# Two Binder Helices on a DUF304 Domain: A Residue-by-Residue Walk-Through

The target is a DUF304 domain-containing protein from Alphaproteobacteria.

Target sequence: MSEYALTPETSLETGETVSESFHPDRQTYYRDHAWIAALAMAGGMAILWLMGSPFVWTGAVGGLAAIAVRAFYLASDELAVRWDLTDRRLLGPGPRQVRLERIDKLRTIASAVQIVTIGGEKHLMRYQADPAATRRRIEAQRGAQRQTGDASR

Starting binder sequence: GKLLLIYAVIHGHIMLAIAREFYEEFKKEVEKVPDGEEGEELKELAEQIKDLLNMYEEENIKFAKKVIAAL

The two are predicted to dock like this:
Amino acid sequence: MSEYALTPETSLETGETVSESFHPDRQTYYRDHAWIAALAMAGGMAILWLMGSPFVWTGAVGGLAAIAVRAFYLASDELAVRWDLTDRRLLGPGPRQVRLERIDKLRTIASAVQIVTIGGEKHLMRYQADPAATRRRIEAQRGAQRQTGDASR
Amino acid sequence: GKLLLIYAVIHGHIMLAIAREFYEEFKKEVEKVPDGEEGEELKELAEQIKDLLNMYEEENIKFAKKVIAAL
Repeated sequence: MSEYALTPETSLETGETVSESFHPDRQTYYRDHAWIAALAMAGGMAILWLMGSPFVWTGAVGGLAAIAVRAFYLASDELAVRWDLTDRRLLGPGPRQVRLERIDKLRTIASAVQIVTIGGEKHLMRYQADPAATRRRIEAQRGAQRQTGDASR
Repeated sequence: GKLLLIYAVIHGHIMLAIAREFYEEFKKEVEKVPDGEEGEELKELAEQIKDLLNMYEEENIKFAKKVIAAL
């Protein structure tokens, strides 16, 4: 149930502060769907052309309609997602959380930032306007955490 | 209407199925490439495509669940 929440539900620990929040970018969301629509249109036409249809253009209409309906229907949910970066962890929608020291690597897949944990879990921060900037900010916080941890020893 | 939403859900699953078939053929060809710098780059590309397809599958399931809940 809480797994379908769009914003973090995890409580902050004592002394934990949120440094930054990450939101999907609306323009990136629609740009990505425009590319998927182009692929769906081309694919629809290619399939009908190979089948020998005299109405190849209807494949483009079908592809475009499917993607457009999908994009508009999901927009309110997808654009409302939030991830919070704290001094200790990333807090995702609902119960999702990743401690900064448990991050194995951060990758970019299309417009998403993929968080890969040491335990092998993968999380996606979708539709980032600048995925490289998002990754750099998270890495900077990881660096700051390690320096604080060293000082406390 | 609801029929158009159902069509969009089915369309997404069909696109995924086709993409996974292309991915499997691509992966077979990558496995034939001798070890080396080019081979490693192609294997990394295949891994990224696999993760992209998994992301698309998760989105397709989320979309389907939302449509079903609205019925």

Both the complexes and the binding outcomes described here are computed from models of target and binder together; none of them is a measurement.

## Binder positions 55 and 59, near the target's R70, L124 and R126

The first step makes two replacements in the binder's second helix, M55Q + E59D. The predicted verdict is stabilizing for binding, so this double mutant becomes the parent for the next step. At position 55, both the old methionine and the new glutamine pack on the target's L124 and R126. At position 59, the glutamate has salt bridges with the target's R70 and R126, a hydrogen bond to Y127 and packing on R70 and L74. The shorter aspartate keeps only the salt bridge with R126, and still sits near the target's E78, a like charge. On paper D59 has fewer contacts, so the contact list does not explain the gain, and the two replacements cannot be separated here.

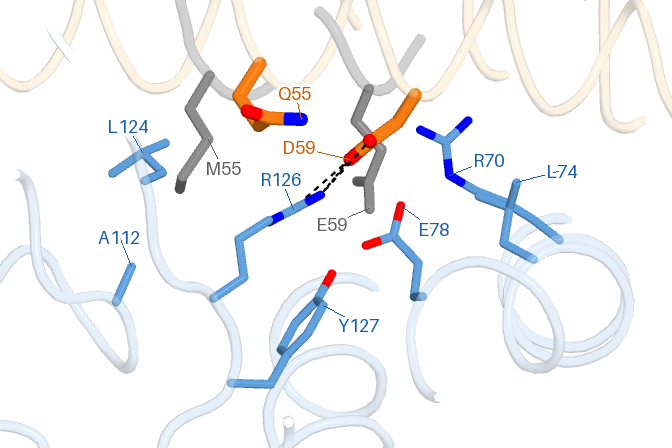
Close-up of E59D and M55Q, with the old side chains in gray, the new ones in orange and the target's residues, among them R70, L124 and R126, in blue. Here and below, any dashes link polar atoms that lie close in one sampled model; the description keeps to bonds found in a majority of the models.

The next step returns to position 59 with D59W. Its predicted binding outlook is strongly negative, and the parent keeps D59. The aspartate's salt bridge with the target's R126 is its main favorable contact. Tryptophan is large and uncharged, and the model does not settle on a reliable placement for it. A likely reason for the loss is that the new side chain cannot replace the negative charge facing R126.

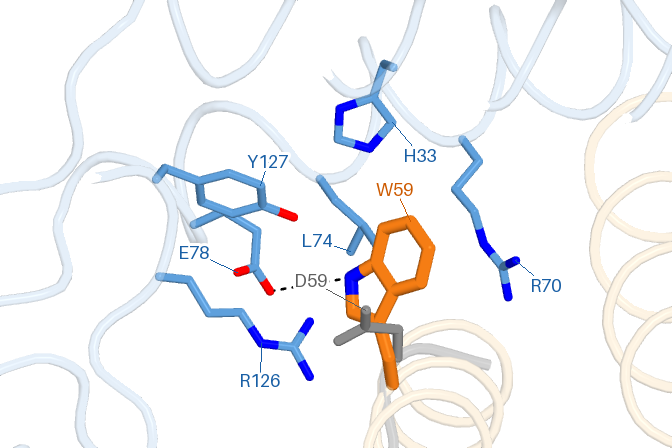
Close-up of D59W, with target residues including R70, L74, E78 and R126.

## Binder positions 7, 8 and 55, near the target's small helix residues and L124

Now the first helix of the binder, with Y7F. Carrying this replacement, the binder is predicted to form an interaction about as strong as the parent's, and the parent stays as it is. Y7 packs on the target's G62 and A66 and makes a hydrogen bond to the backbone of G62. Phenylalanine lacks the hydroxyl, so the hydrogen bond goes, but the ring still packs on the same two residues. The inference is that the aromatic ring matters more here than the hydroxyl.

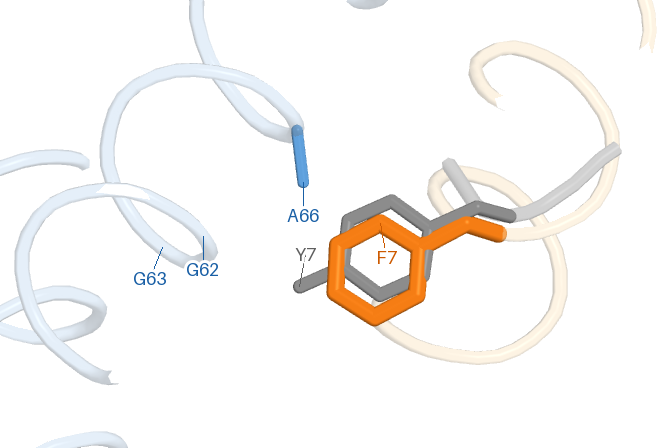
Close-up of Y7F beside the target's G62, G63 and A66.

The following step pairs A46V + Q55M, both in the second helix. Per the model, binding moves neither up nor down relative to the parent, which is kept. Position 46 has no steady contact with the target, either as alanine or as valine. M55 packs on the target's L124 and R126, as Q55 does, and adds I109. Elsewhere, the binder's E47 loses a salt bridge with the target's K122. With the methionine back at position 55 and little change in the prediction, this spot appears to accept either a polar or a greasy side chain of similar length.

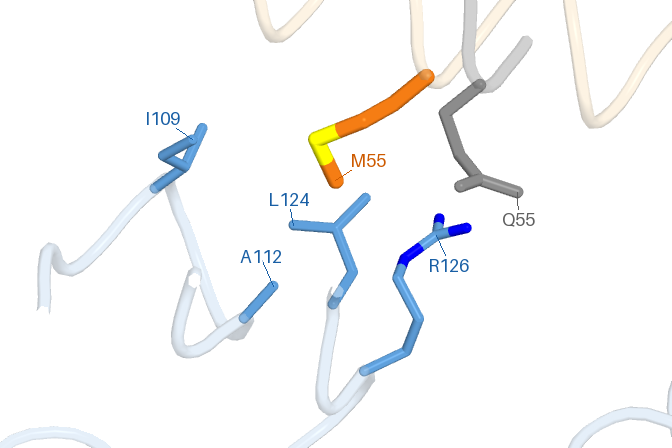
Close-up of Q55M, with the target's I109, A112, L124 and R126.

Back in the first helix, the replacement is A8M. Predicted binding is probably compromised, and A8 stays in the parent. The alanine packs on the target's A66. The methionine reaches more of the target, packing on A65, A66 and V69, yet its neighbor Y7 loses both its packing on G62 and its hydrogen bond to that residue's backbone. A plausible reading is that the larger side chain crowds a close fit between the helices.

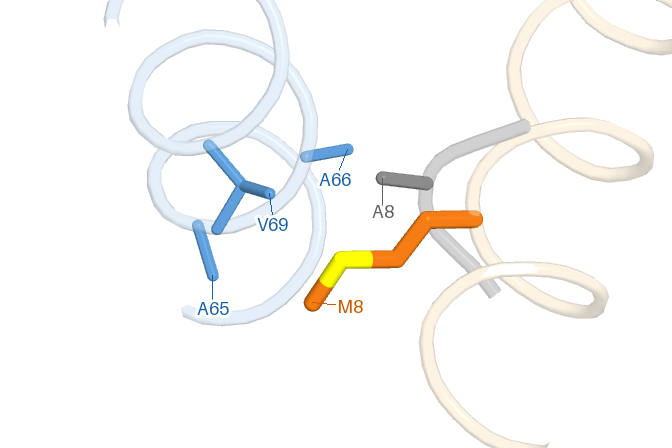
Close-up of A8M, with the target's A65, A66 and V69.

## Binder positions 51, 55, 59 and 63, along the second helix

D51S changes a charged residue in the middle of the second helix. The predicted verdict is stabilizing for binding, and S51 joins the parent. D51 has a salt bridge with the target's K122, packs on it and hydrogen bonds to Q114. S51 gives all of that up and packs on I109. Losing a salt bridge would not usually suggest a gain, so the contacts offer only a tentative explanation: a small, uncharged side chain may sit more comfortably beside the greasy I109.

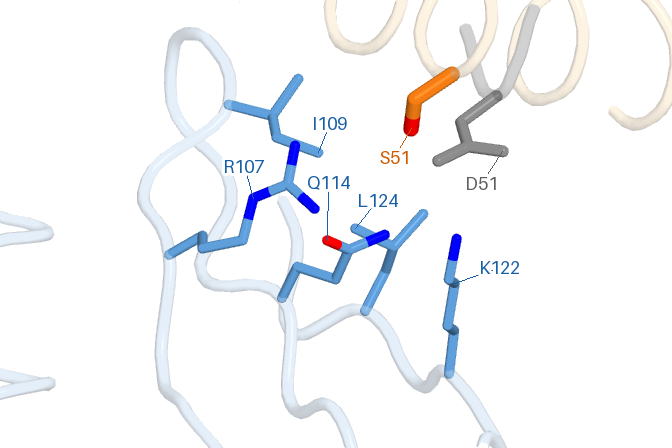
Close-up of D51S, with target residues including I109, Q114 and K122.

Next come D59S + F63H, one turn apart on the second helix. The predicted outlook is strongly negative, and neither replacement is carried forward. D59 packs on the target's L74 and has a salt bridge with R126, whereas S59 makes only faint contact with its surroundings. F63 packs on the target's R70, Y73 and L74, while H63 keeps R70 and L74 but loses Y73. Lost charge at 59 and lost greasy surface at 63 could both contribute, and this step cannot apportion the damage.

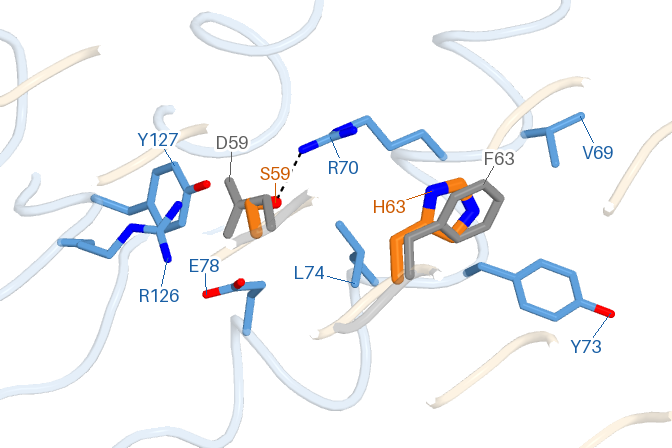
Close-up of F63H and D59S, with target residues including R70, Y73, L74 and R126.

Another pair follows, Q55D + D59I. The modeled interaction with the target is far weaker than the parent's, so Q55 and D59 remain. Here the negative charge in effect moves one turn along the helix: D55 forms a salt bridge with the target's R126 in place of Q55's hydrogen bond, while I59 merely packs on R126. That the total charge is unchanged suggests its position matters, although the two replacements are not tested apart.

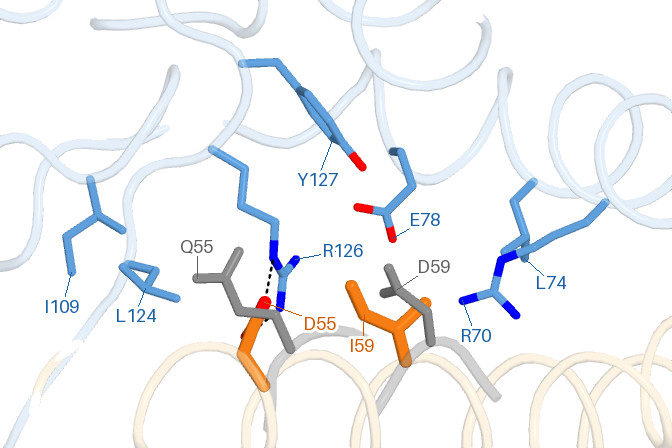
Close-up of D59I and Q55D, with target residues including L74, E78, L124 and R126.

## Binder positions 15, 47 and 56, near the target's A40, R107 and R70

M15K + K65L places one replacement in each helix. Per the model, binding moves sharply downward relative to the parent, which is unchanged. M15 packs on the target's A40; K15 instead hydrogen bonds to the backbone of A40. Position 65 has no steady contact with the target before or after. A charged lysine is probably a poor substitute for methionine beside an alanine, but K65L came along too, so the blame is not settled.

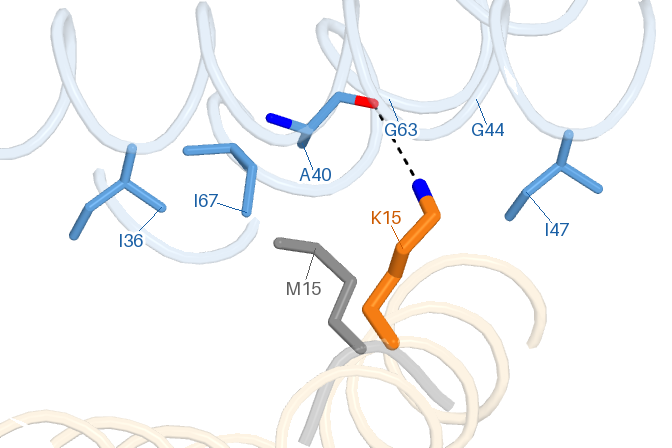
Close-up of M15K, with target residues including I36, A40, G44 and I47.

The next step makes E47Y + Y56E, both in the second helix. Binding to the target would probably be improved, and the pair enters the parent. E47 has only slight contact with the target's R107. Y47 packs on R107 and Q114 and hydrogen bonds to R107, Q114 and K122. At position 56, the tyrosine packs on the target's R70 and bonds to it through its own backbone; E56 makes a salt bridge with R70 instead. Opposite charges at 56 and a larger polar, aromatic side chain at 47 are each a reasonable source of the predicted gain, but the step does not say which one supplies it.

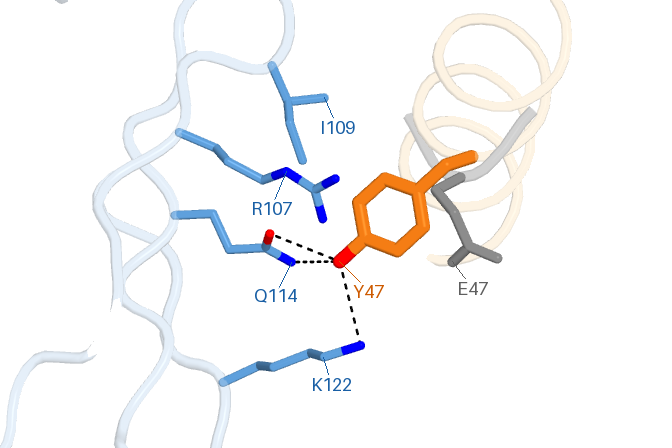
Close-up of E47Y, with the target's R107, I109, Q114 and K122.

## Binder positions 51 and 8, with companions at 7 and 41

S51N, made alone, has a predicted verdict of neutral for binding, and the parent keeps S51. Serine and asparagine both pack on the target's I109. Both are small and uncharged, which fits the idea that this position tolerates modest polar side chains.

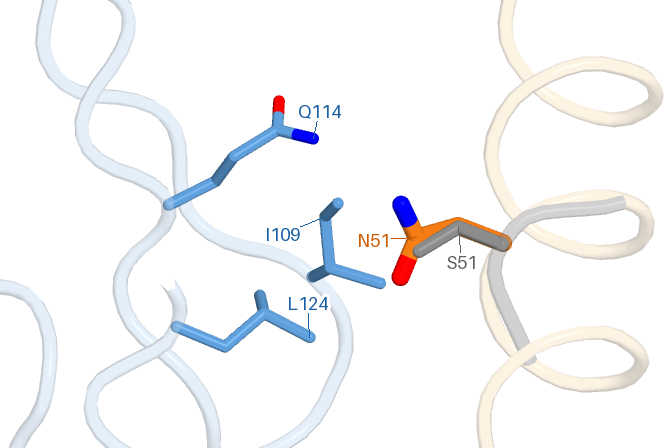
Close-up of S51N, with the target's I109, Q114 and L124.

A8R puts a long, charged side chain where the first helix has alanine. The predicted outlook is negative, and A8 is retained. The alanine packs on the target's A66; the arginine makes only light contact with G62, A65 and A66. As with A8M, Y7 loses its packing and its hydrogen bond at G62. Size is the feature the two replacements share, so crowding remains the likeliest reason.

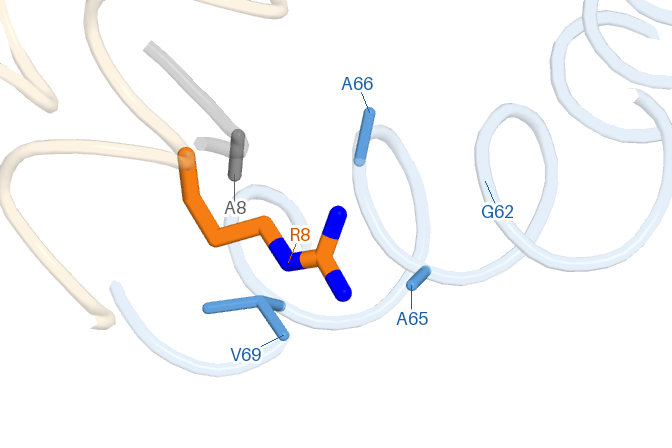
Close-up of A8R, with the target's G62, A65, A66 and V69.

Y7F + S51N combines two replacements already seen singly. The binder is predicted to hold the target about as well as the parent does, and the parent is kept. F7 still packs on the target's G62 without the hydrogen bond to its backbone, and N51 packs on I109 while adding a hydrogen bond to Q114. The added bond brings no visible predicted benefit, though it could be offsetting the one lost at position 7.

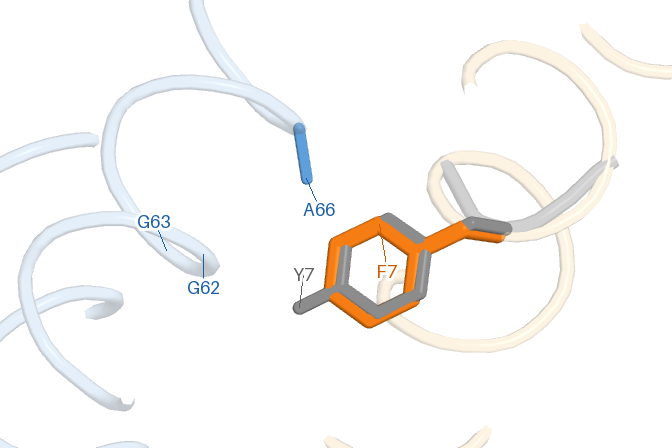
Close-up of Y7F beside the target's G62, G63 and A66.

E41K + S51N follows. Predicted binding moves neither up nor down, and the parent stands. Position 41 has no steady contact with the target as glutamate or as lysine, so reversing its charge plausibly matters little. N51 again packs on the target's I109, just as S51 does.

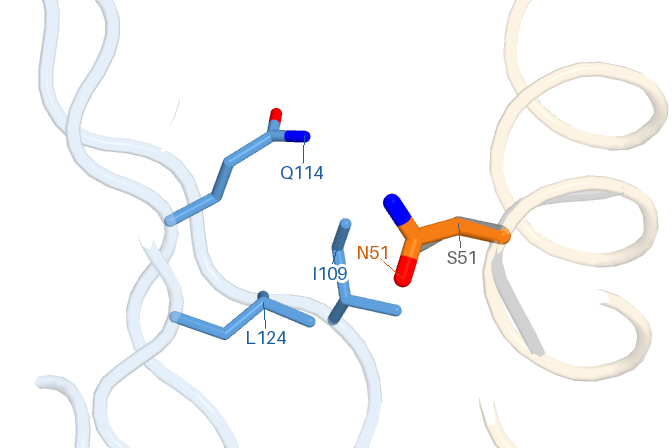
Close-up of S51N, with the target's I109, Q114 and L124.

## Binder positions 47, 48, 56 and 59, with companions in the first helix

With Q48E in the second helix, predicted binding would probably be untouched, and Q48 stays. The glutamine hydrogen bonds to the backbone of the target's T108. The glutamate gives up that bond and packs on I109. One contact seems to make up for the other.

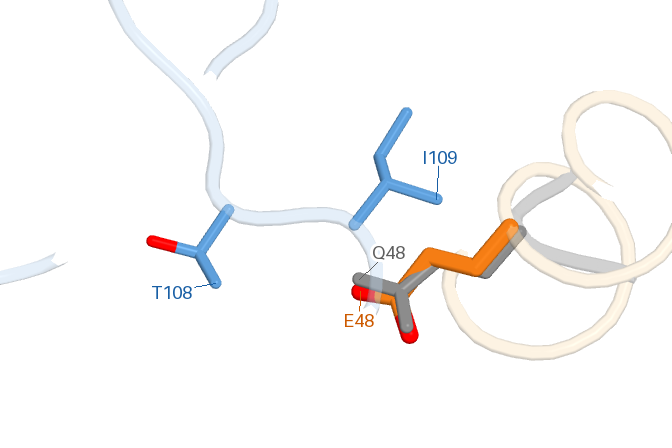
Close-up of Q48E, with the target's T108 and I109.

Y47E + D59Q undoes one earlier replacement and makes a new one. The predicted verdict is destabilizing for binding, and the parent keeps Y47 and D59. E47 falls back to slight contact with the target's R107, losing the hydrogen bonds to R107, Q114 and K122. Q59 packs on the target's R70 and L74 and hydrogen bonds to R126, but it has no charge with which to form a salt bridge. Either change might account for the drop.

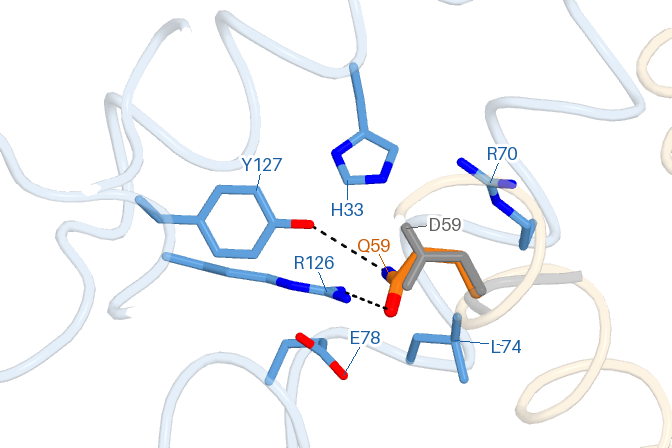
Close-up of D59Q, with target residues including R70, L74, E78 and R126.

L5Q + E56K changes one residue in each helix. The predicted outlook is strongly negative, and neither replacement is kept. L5 packs on the target's Y73; Q5 still does, and adds a hydrogen bond. At position 56, the salt bridge between E56 and the target's R70 is gone, and K56 lies near R70 and R126, both positively charged like itself. That repulsion is a likely contributor, though L5Q has not been tested alone.

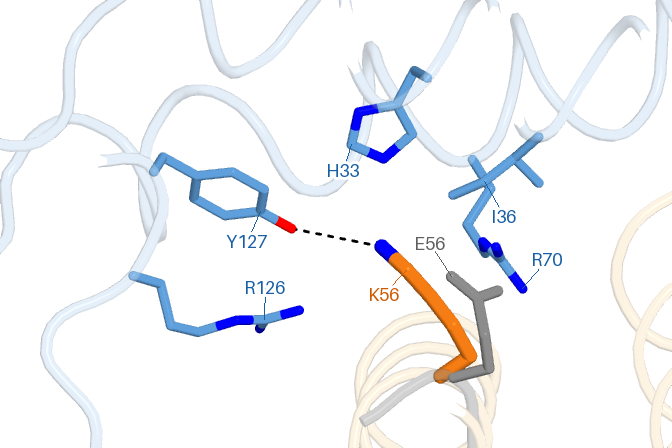
Close-up of E56K, with target residues including I36, R70, R126 and Y127.

Y7F + Y47E is the last step. The modeled interaction matches the parent's in strength, so the parent is unchanged. F7 keeps its packing on the target's G62 but loses the hydrogen bond to its backbone, and E47 again has only slight contact with R107. Losing so many contacts at position 47 at so little predicted cost suggests that Y47 adds less than its contact list implies. It also makes D59Q the likelier cause of the drop seen with Y47E + D59Q.

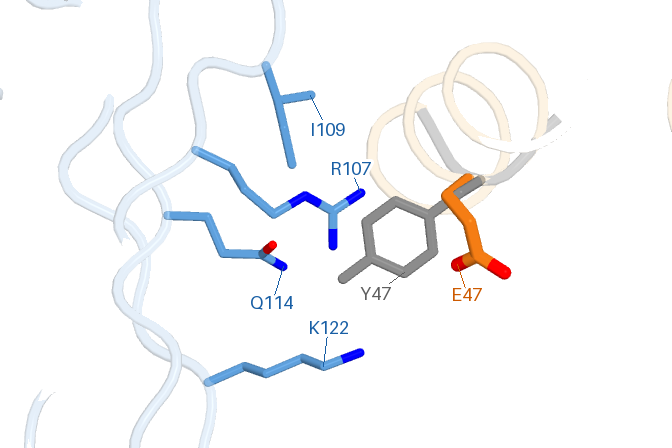
Close-up of Y47E, with the target's R107, I109, Q114 and K122.

## The final design

The best design overall is the parent that emerged from E47Y + Y56E. It differs from the start by E47Y, D51S, M55Q, Y56E and E59D, and its binding is predicted to be far better than the starting design's.

Final binder sequence: GKLLLIYAVIHGHIMLAIAREFYEEFKKEVEKVPDGEEGEELKELAYQIKSLLNQEEEDNIKFAKKVIAAL

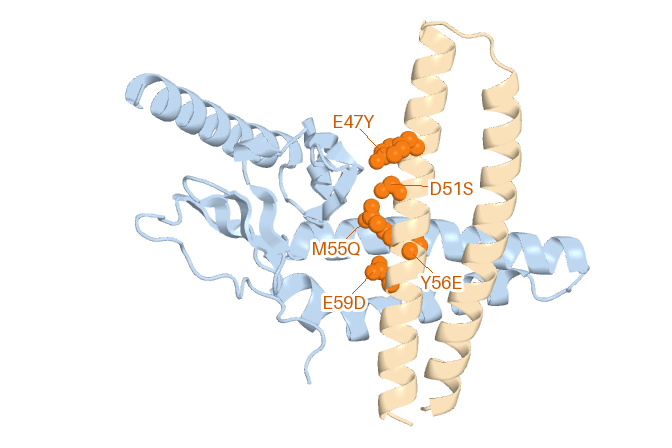
The whole final complex, with the target in pale blue, the binder in pale orange and the side chains that differ from the start as orange spheres.

## What this target wants from a binder

The predictions favor a first helix that lies close to the target's small residues. Position 8 should stay small: methionine and arginine, each tested alone, both weaken predicted binding. Position 7 wants an aromatic ring against G62, with or without the hydroxyl. Position 15 probably suits a greasy side chain near A40 and I47, and position 5 a leucine on Y73, but the evidence for both comes from paired replacements.

On the second helix, position 59 gives the clearest signal. The predictions favor aspartate facing R126: tryptophan alone is far worse, and serine, isoleucine and glutamine all appear in pairs that lose. Glutamate was there at the start, and its exchange for aspartate came with a gain shared with M55Q. Position 56 appears to want a negative charge opposite R70, and position 63 a phenylalanine against R70, Y73 and L74, again with the doubt that comes from paired changes.

Other positions are more forgiving. Position 51 favors a small, uncharged side chain beside I109, with serine and asparagine about equal. Position 55 seems to accept glutamine or methionine near L124, and position 48 glutamine or glutamate. Tyrosine at 47 makes many contacts with R107, Q114 and K122, but may not be essential.

What to avoid, by these predictions, is bulk at position 8, losing the negative charge at 59 and, more tentatively, a positive charge at 56 near R70 and R126. A longer contact list is not a reliable guide by itself: D51S gives up a salt bridge and is still predicted to bind better.